# Substitutions in a nanobody against a Flavobacterium ArsR family transcriptional regulator

Target, the ArsR family regulator: MLTESRVDILKIIHKNSKITIRELSENIGLSLSAIDKNLLFLKDLGILKRMKGANGGYWVIHFKLP

Starting nanobody, numbered sequentially like the target: EVQLVESGGGLVQAGGSLGLSCSASGLTFRYNIMGWYRQAPGKQREFVARILLEFLIDYADTVKGRFTISRDNAKNTVYLQMNSLKPEDTAVYYCSSLTLSGGSYWGQGTLVTVSS

The two are predicted to dock like this:
């Protein structure tokens, strides 16, 4: 289930795919562990993926419908 | 009860345009993945487009650049604008809704016929 915090995470990542967990925590006002739990949920759902790049990691938003 | 009702189908000449709508009721529209599928006579139903929120959009390769999906959450309506239509786009178009918990709902379809 998408919550407002999870929607906010997706919106922020959509605008800045290189955003860090610390920056997400600061932007949303949730603890680092709460951000981690929400990111894990989005990754497990298949909407979000962490990628490695030449200058560090970045987020990719994908989704598939049946 | 969830209901999805498609409209806007009809007959159009190749190269033309047609806009489809799907009105949804009985669900929390904003958080559902909304989509369009189509089924041509004698063929399997195929994915056309899907949208989550206002900005997470995916298209089938065969319609990219010609079709646009959008949604109006205040009206509980999803749209499919179809441009540069080809005879191969002839099909019954179905609106779909998928909850993230796995529930799925389908409309009854609207026929689009593209004549050469």

All structures and binding outcomes described here were computed rather than measured.

## Y31K

The starting nanobody was the first baseline. In its CDR1, Y31 hydrogen-bonded to target E4 and rested against target V7. With Y31K, the target was predicted to be held about as tightly as before. The variant could not be placed confidently on the target, so it was unclear whether lysine paired with the acidic E4. The baseline was unchanged.

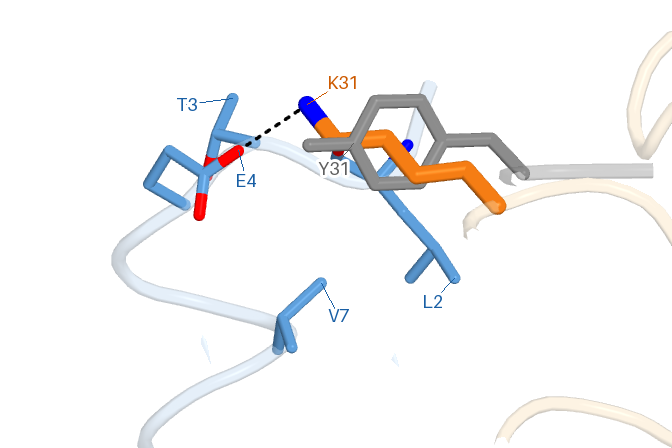
Y31K beside target L2, T3, E4 and V7, with the old side chain in gray, the new one in orange and target residues in blue. Each close-up shows one of several predicted models, with close polar atoms joined by dashes; the text follows the consensus of the predictions, so the two can differ.

## R50D and L53S

In CDR2, binder R50 lay along the target loop of F63, K64 and L65 and hydrogen-bonded to the F63 backbone, while binder L53 touched target V7. Introducing R50D and L53S lowered the predicted affinity, and the pair was dropped. No reliable pose emerged. Both shorter, polar side chains may have given up contact, but their effects could not be separated.

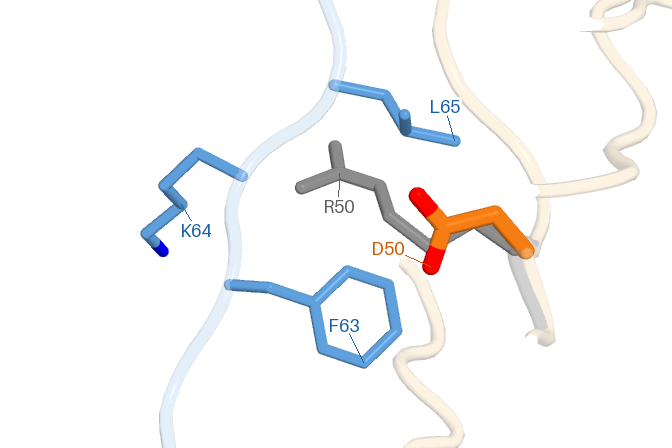
R50D near target F63, K64 and L65, with the variant laid onto the earlier design's pose.

## R50T and D58N

This variant replaced R50, the binder's link to the target F63 backbone, along with CDR2 residue D58, which grazed target F63 and K64. Under R50T and D58N, the modelled interface became neither stronger nor weaker. T50 touched only target L65, and N58 brushed F63. The contacts did not explain why losing the hydrogen bond was tolerated. Neither substitution was kept.

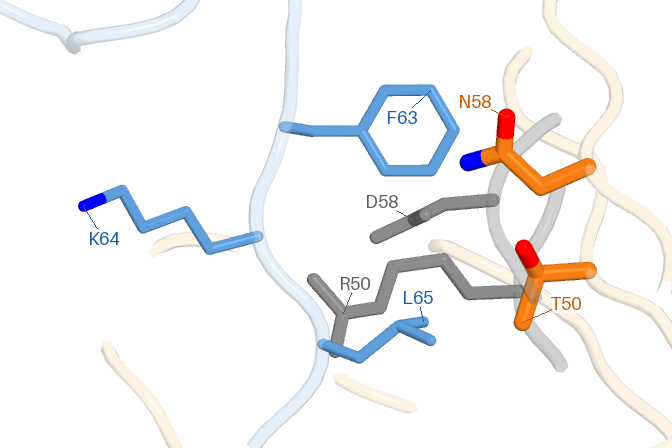
R50T and D58N beside target F63, K64 and L65.

## N32S

Binder N32, in CDR1, had no consistent contact with the target. Relative to the baseline, N32S seemed to leave predicted complex formation unaffected, and it was not adopted. The variant's pose was uncertain, but little effect was plausible for an exchange of small polar residues outside the contact surface.

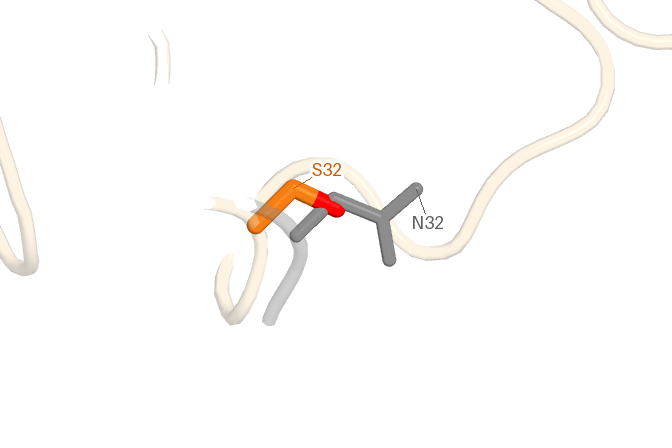
N32S, with no target residue close enough to be drawn.

## F55I and L98V

Binder F55, in CDR2, lay against L10, K11 and H14 on a target helix, and binder L98, in CDR3, touched target P66. With F55I and L98V, the target was expected to be held more weakly, so the baseline stood. The complex could not be modelled with confidence. Both replacements were smaller and may have covered less surface, though neither could be blamed individually.

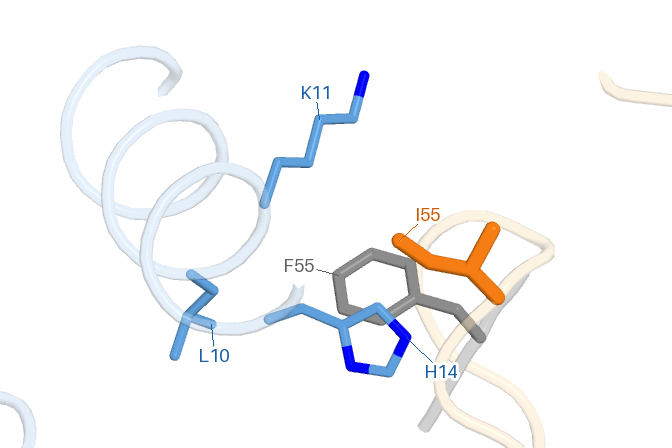
F55I beside target L10, K11 and H14.

## I57L

Binder I57, in CDR2, made only glancing contact with target F63. Introducing I57L left the predicted affinity about the same, and isoleucine stayed. No dependable pose was obtained, but moving the branch of a peripheral hydrophobic side chain probably changed little.

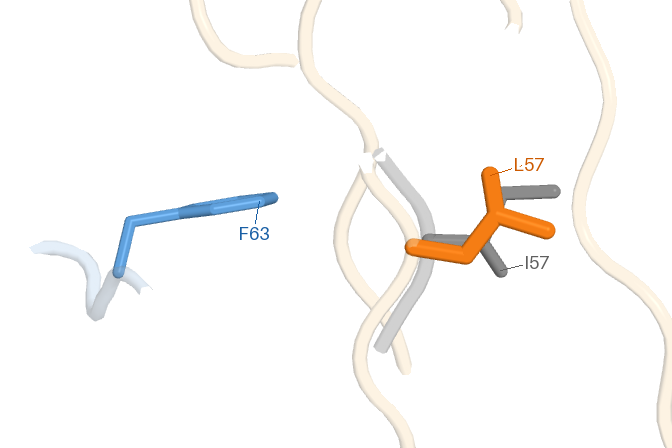
I57L near target F63.

## F55V

Here the binder's F55 ring, which covered target L10, K11 and H14, was replaced on its own. Under F55V, the computed interface became weaker, and the variant was set aside. Its pose was unresolved. Valine was probably too short to span residues on successive turns of the helix, as a broad ring could.

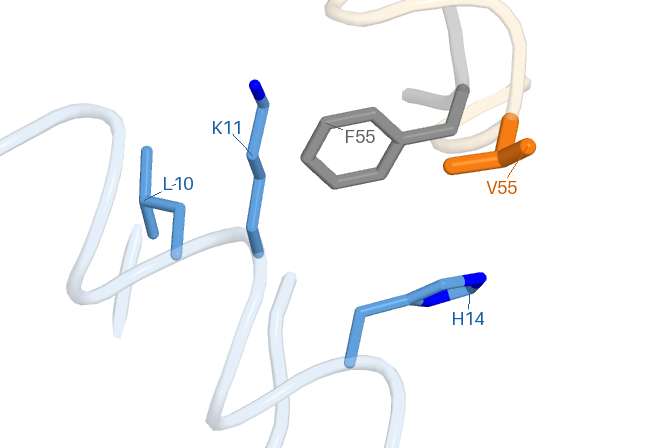
F55V beside target L10, K11 and H14.

## L100F

In CDR3, binder L100 made hydrophobic contact with target L2 and L45. Relative to the baseline, L100F appeared to leave predicted complex formation unaffected. Without a trustworthy pose, there was no telling whether the larger ring reached any more of the target. Leucine was retained.

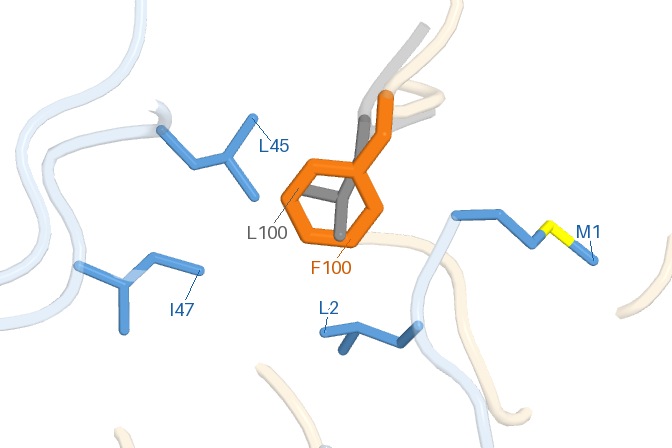
L100F among target M1, L2, L45 and I47.

## R30D

Binder R30, in CDR1, held its positive charge close to that of target K11. With R30D, the target was predicted to be held more tightly, and this variant became the baseline.

D30 formed no steady contact of its own. Elsewhere, binder Y31 gained packing against target T3 and E4, and binder L53 against K11. The likely benefit was relief of charge repulsion, which may have let neighbouring residues settle against the helix without any new salt bridge.

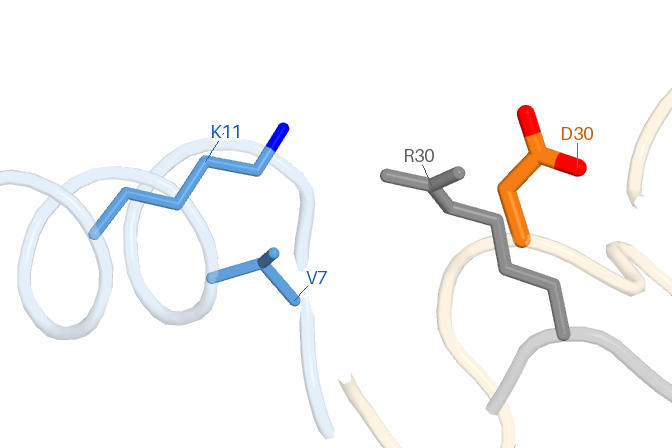
R30D near target V7 and K11.

## F55H and L56F

In the new baseline, binder F55 touched target K11 and H14, and its CDR2 neighbour L56 sat against target I61 and F63. Introducing F55H and L56F reduced the predicted affinity, and both were discarded. The binding arrangement was uncertain. Histidine offered a smaller, more polar ring, and phenylalanine may have crowded the space at 56, so either could have been responsible.

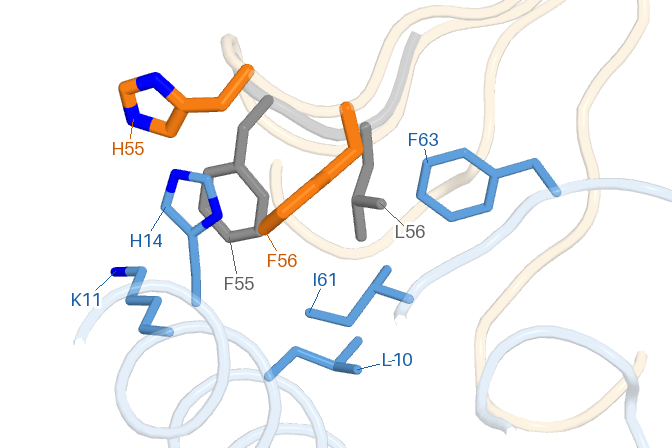
F55H and L56F with target L10, K11, H14, I61 and F63.

## L52V

Binder L52, in CDR2, contacted the hydrophobic target residues L2 and F63. Under L52V, the modelled interface weakened, and leucine stayed. The variant had no well-defined pose. Valine is also hydrophobic but is one carbon shorter and branches nearer the backbone, so it probably fell short of these partners.

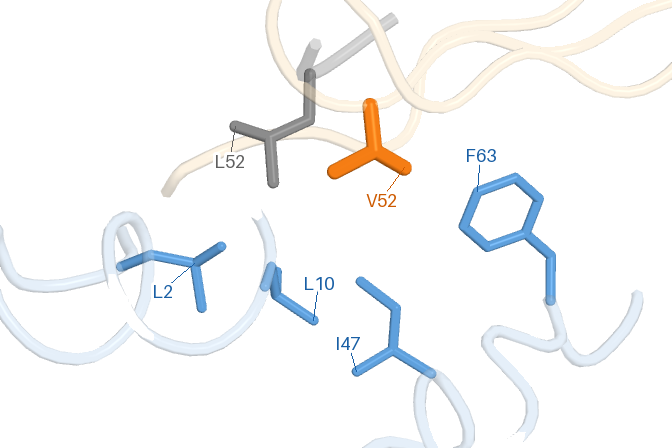
L52V among target L2, L10, I47 and F63.

## Y31K on the R30D background

With D30 beside it, binder Y31 now rested on target T3, E4 and V7. Relative to this baseline, Y31K seemed to disfavor predicted complex formation and was not kept. Again no reliable pose emerged. The same substitution had been neutral earlier, perhaps because the ring then had less packing to lose. A result on one background did not necessarily transfer to another.

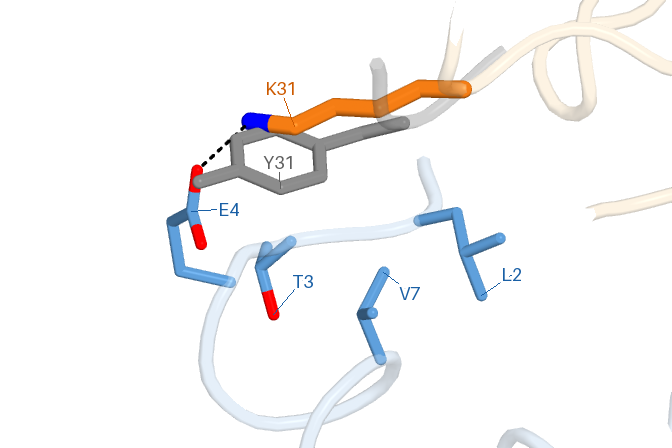
Y31K beside target L2, T3, E4 and V7.

## F55I and L98Y

Binder F55 still lay on target K11 and H14, while binder L98 only skimmed target L65. With F55I and L98Y, the target was expected to be bound more weakly, leaving the baseline in place. The new contacts could not be established. The tyrosine's role was unknown, but the result fitted a pattern: every variant with a smaller residue at 55 had fared worse.

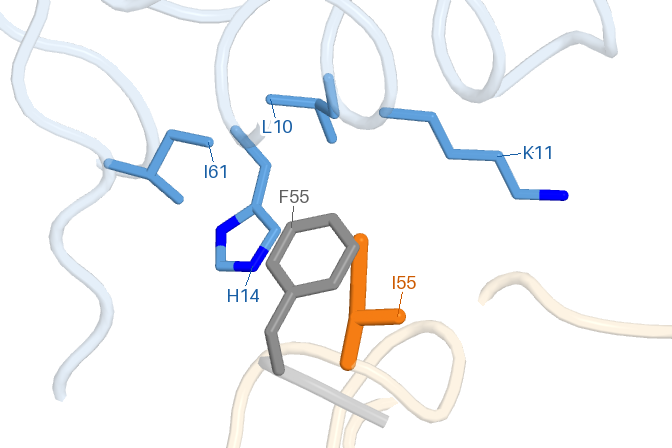
F55I near target L10, K11, H14 and I61.

## T99S

Binder T99, in CDR3, had no persistent contact with the target. Introducing T99S raised the predicted affinity, and it joined R30D in the baseline.

S99 itself only brushed target T3. Its neighbour L100, however, gained packing against target R6 and a backbone hydrogen bond to that residue. Removing threonine's methyl group may have freed the loop to adopt a better-fitting shape.

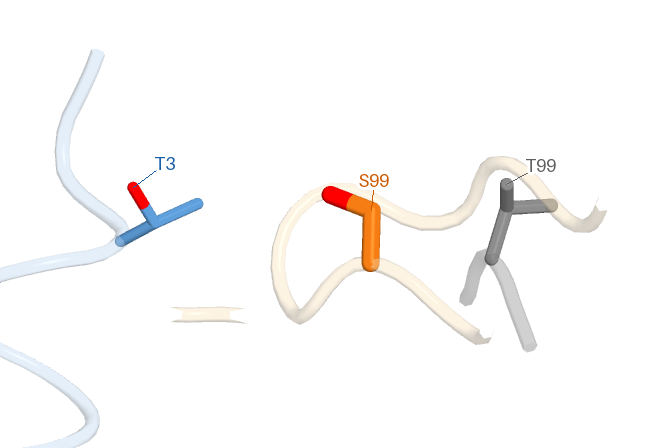
T99S near target T3.

## R50H

In this baseline, binder R50 lay against target F63 and L65 and hydrogen-bonded to the L65 backbone. Under R50H, the computed interface became weaker, so arginine remained.

H50 still touched both residues but made no hydrogen bond, and binder L100 lost its packing on target R6. Histidine probably lacked the reach to bond to the backbone. That explanation was incomplete, since the earlier variant with T50 and N58 had tolerated losing such a bond.

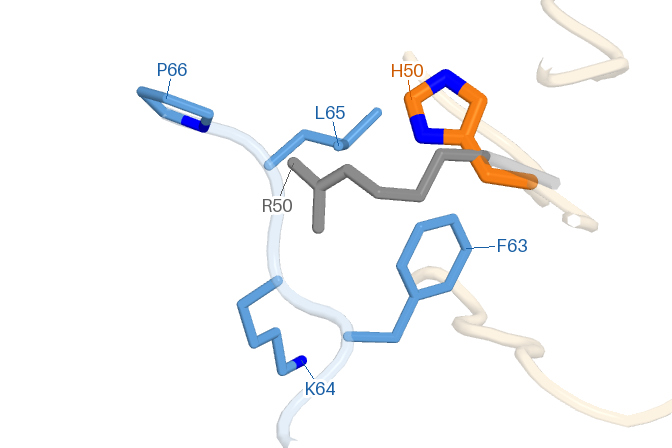
R50H beside target F63, K64, L65 and P66.

## F55W

The ring of binder F55 was in contact with target K11 and H14. Relative to the baseline, F55W appeared to favor complex formation in the predictions, and it was carried forward.

W55 kept both contacts and extended to target L10 and I61, bridging the helix and a strand. Binder R50 also regained its hydrogen bond to the target F63 backbone. The larger indole ring probably filled a hydrophobic patch that phenylalanine only partly covered, consistent with the losses seen with smaller residues.

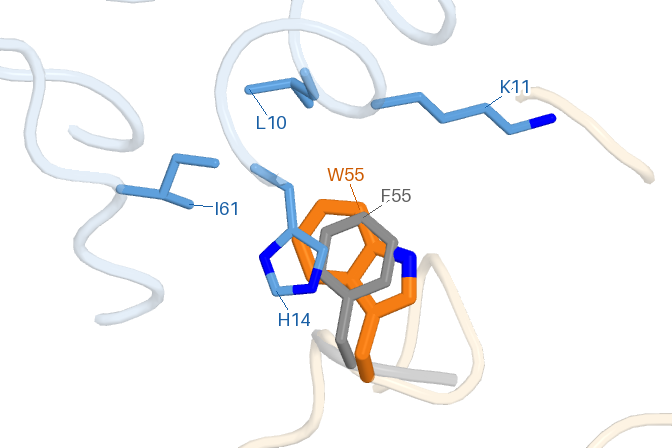
F55W with target L10, K11, H14 and I61.

## Y31F and N32T

In CDR1, binder Y31 lay across target T3, E4 and V7, while N32 still had no lasting contact. With Y31F and N32T, the target was predicted to be held more tightly, and both entered the baseline.

F31 kept the same partners, T32 made no steady contact, and binder L52 gained contact with target V7. The tyrosine hydroxyl thus seemed dispensable. A subtle adjustment of the loop may have improved the fit, but neither substitution could be credited alone.

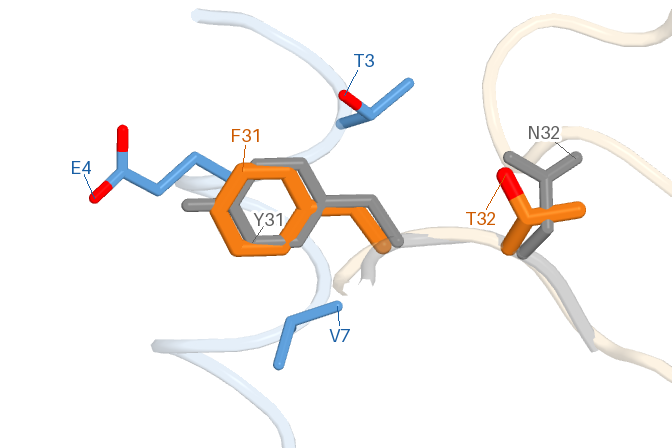
Y31F and N32T near target T3, E4 and V7.

## R50M

Binder R50 hydrogen-bonded to the target F63 backbone and ran alongside F63 and L65. Introducing R50M sharply lowered the predicted affinity, and it was rejected. The variant could not be positioned with confidence. Methionine is long and flexible but lacks arginine's charge and hydrogen-bond donors, which suggested that a hydrophobic chain was not enough on this background.

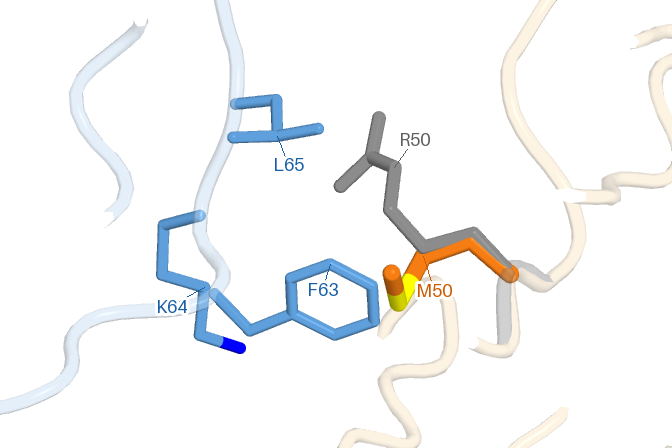
R50M near target F63, K64 and L65, with the variant laid onto the earlier design's pose.

## What the predictions favored against this target

The best design carried R30D, Y31F, N32T, F55W and T99S. Its interface was modelled confidently, and it was predicted to bind far better than the starting nanobody.

Final sequence: EVQLVESGGGLVQAGGSLGLSCSASGLTFDFTIMGWYRQAPGKQREFVARILLEWLIDYADTVKGRFTISRDNAKNTVYLQMNSLKPEDTAVYYCSSLSLSGGSYWGQGTLVTVSS

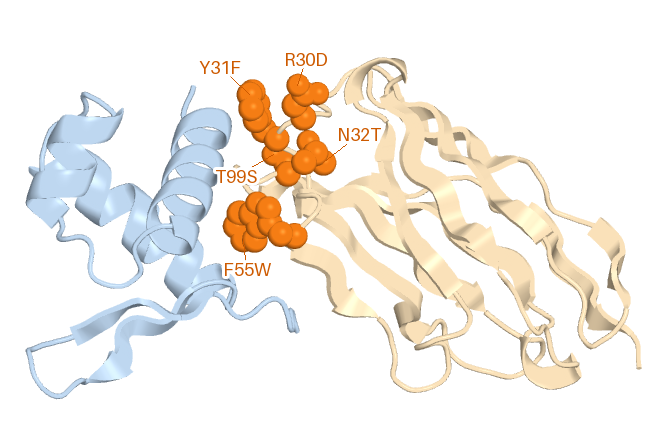
The whole final complex, with the target in pale blue, the binder in pale orange and the side chains that differ from the start as orange spheres.

The predictions favored a largely hydrophobic surface against the target's N-terminal helix and the region around I61 and F63. Aromatic rings suited two binder positions: F31 over target T3, E4 and V7, and the larger W55 over L10, K11, H14 and I61. Binder leucines filled in around them, with L52 on V7 and F63, L53 on V7 and K11, and L56 on I61 and F63. Binder I33 also touched F63. In CDR3, a small serine at 99 was favored beside L100, which contacted target T3, R6 and F41 and hydrogen-bonded to R6 through its backbone.

Polar contacts completed the interface. Arginine was the safest choice at binder position 50, where it reached the target F63 backbone, and binder D58 formed a salt bridge with target K64. The binder's own framework K64 remained near that same target lysine, a possible repulsion that was never tested.

Near target K11, the predictions favored aspartate over a positively charged arginine at binder position 30. They argued against smaller side chains at 52 and 55, histidine or especially methionine at 50, and lysine in place of a well-packed ring at 31.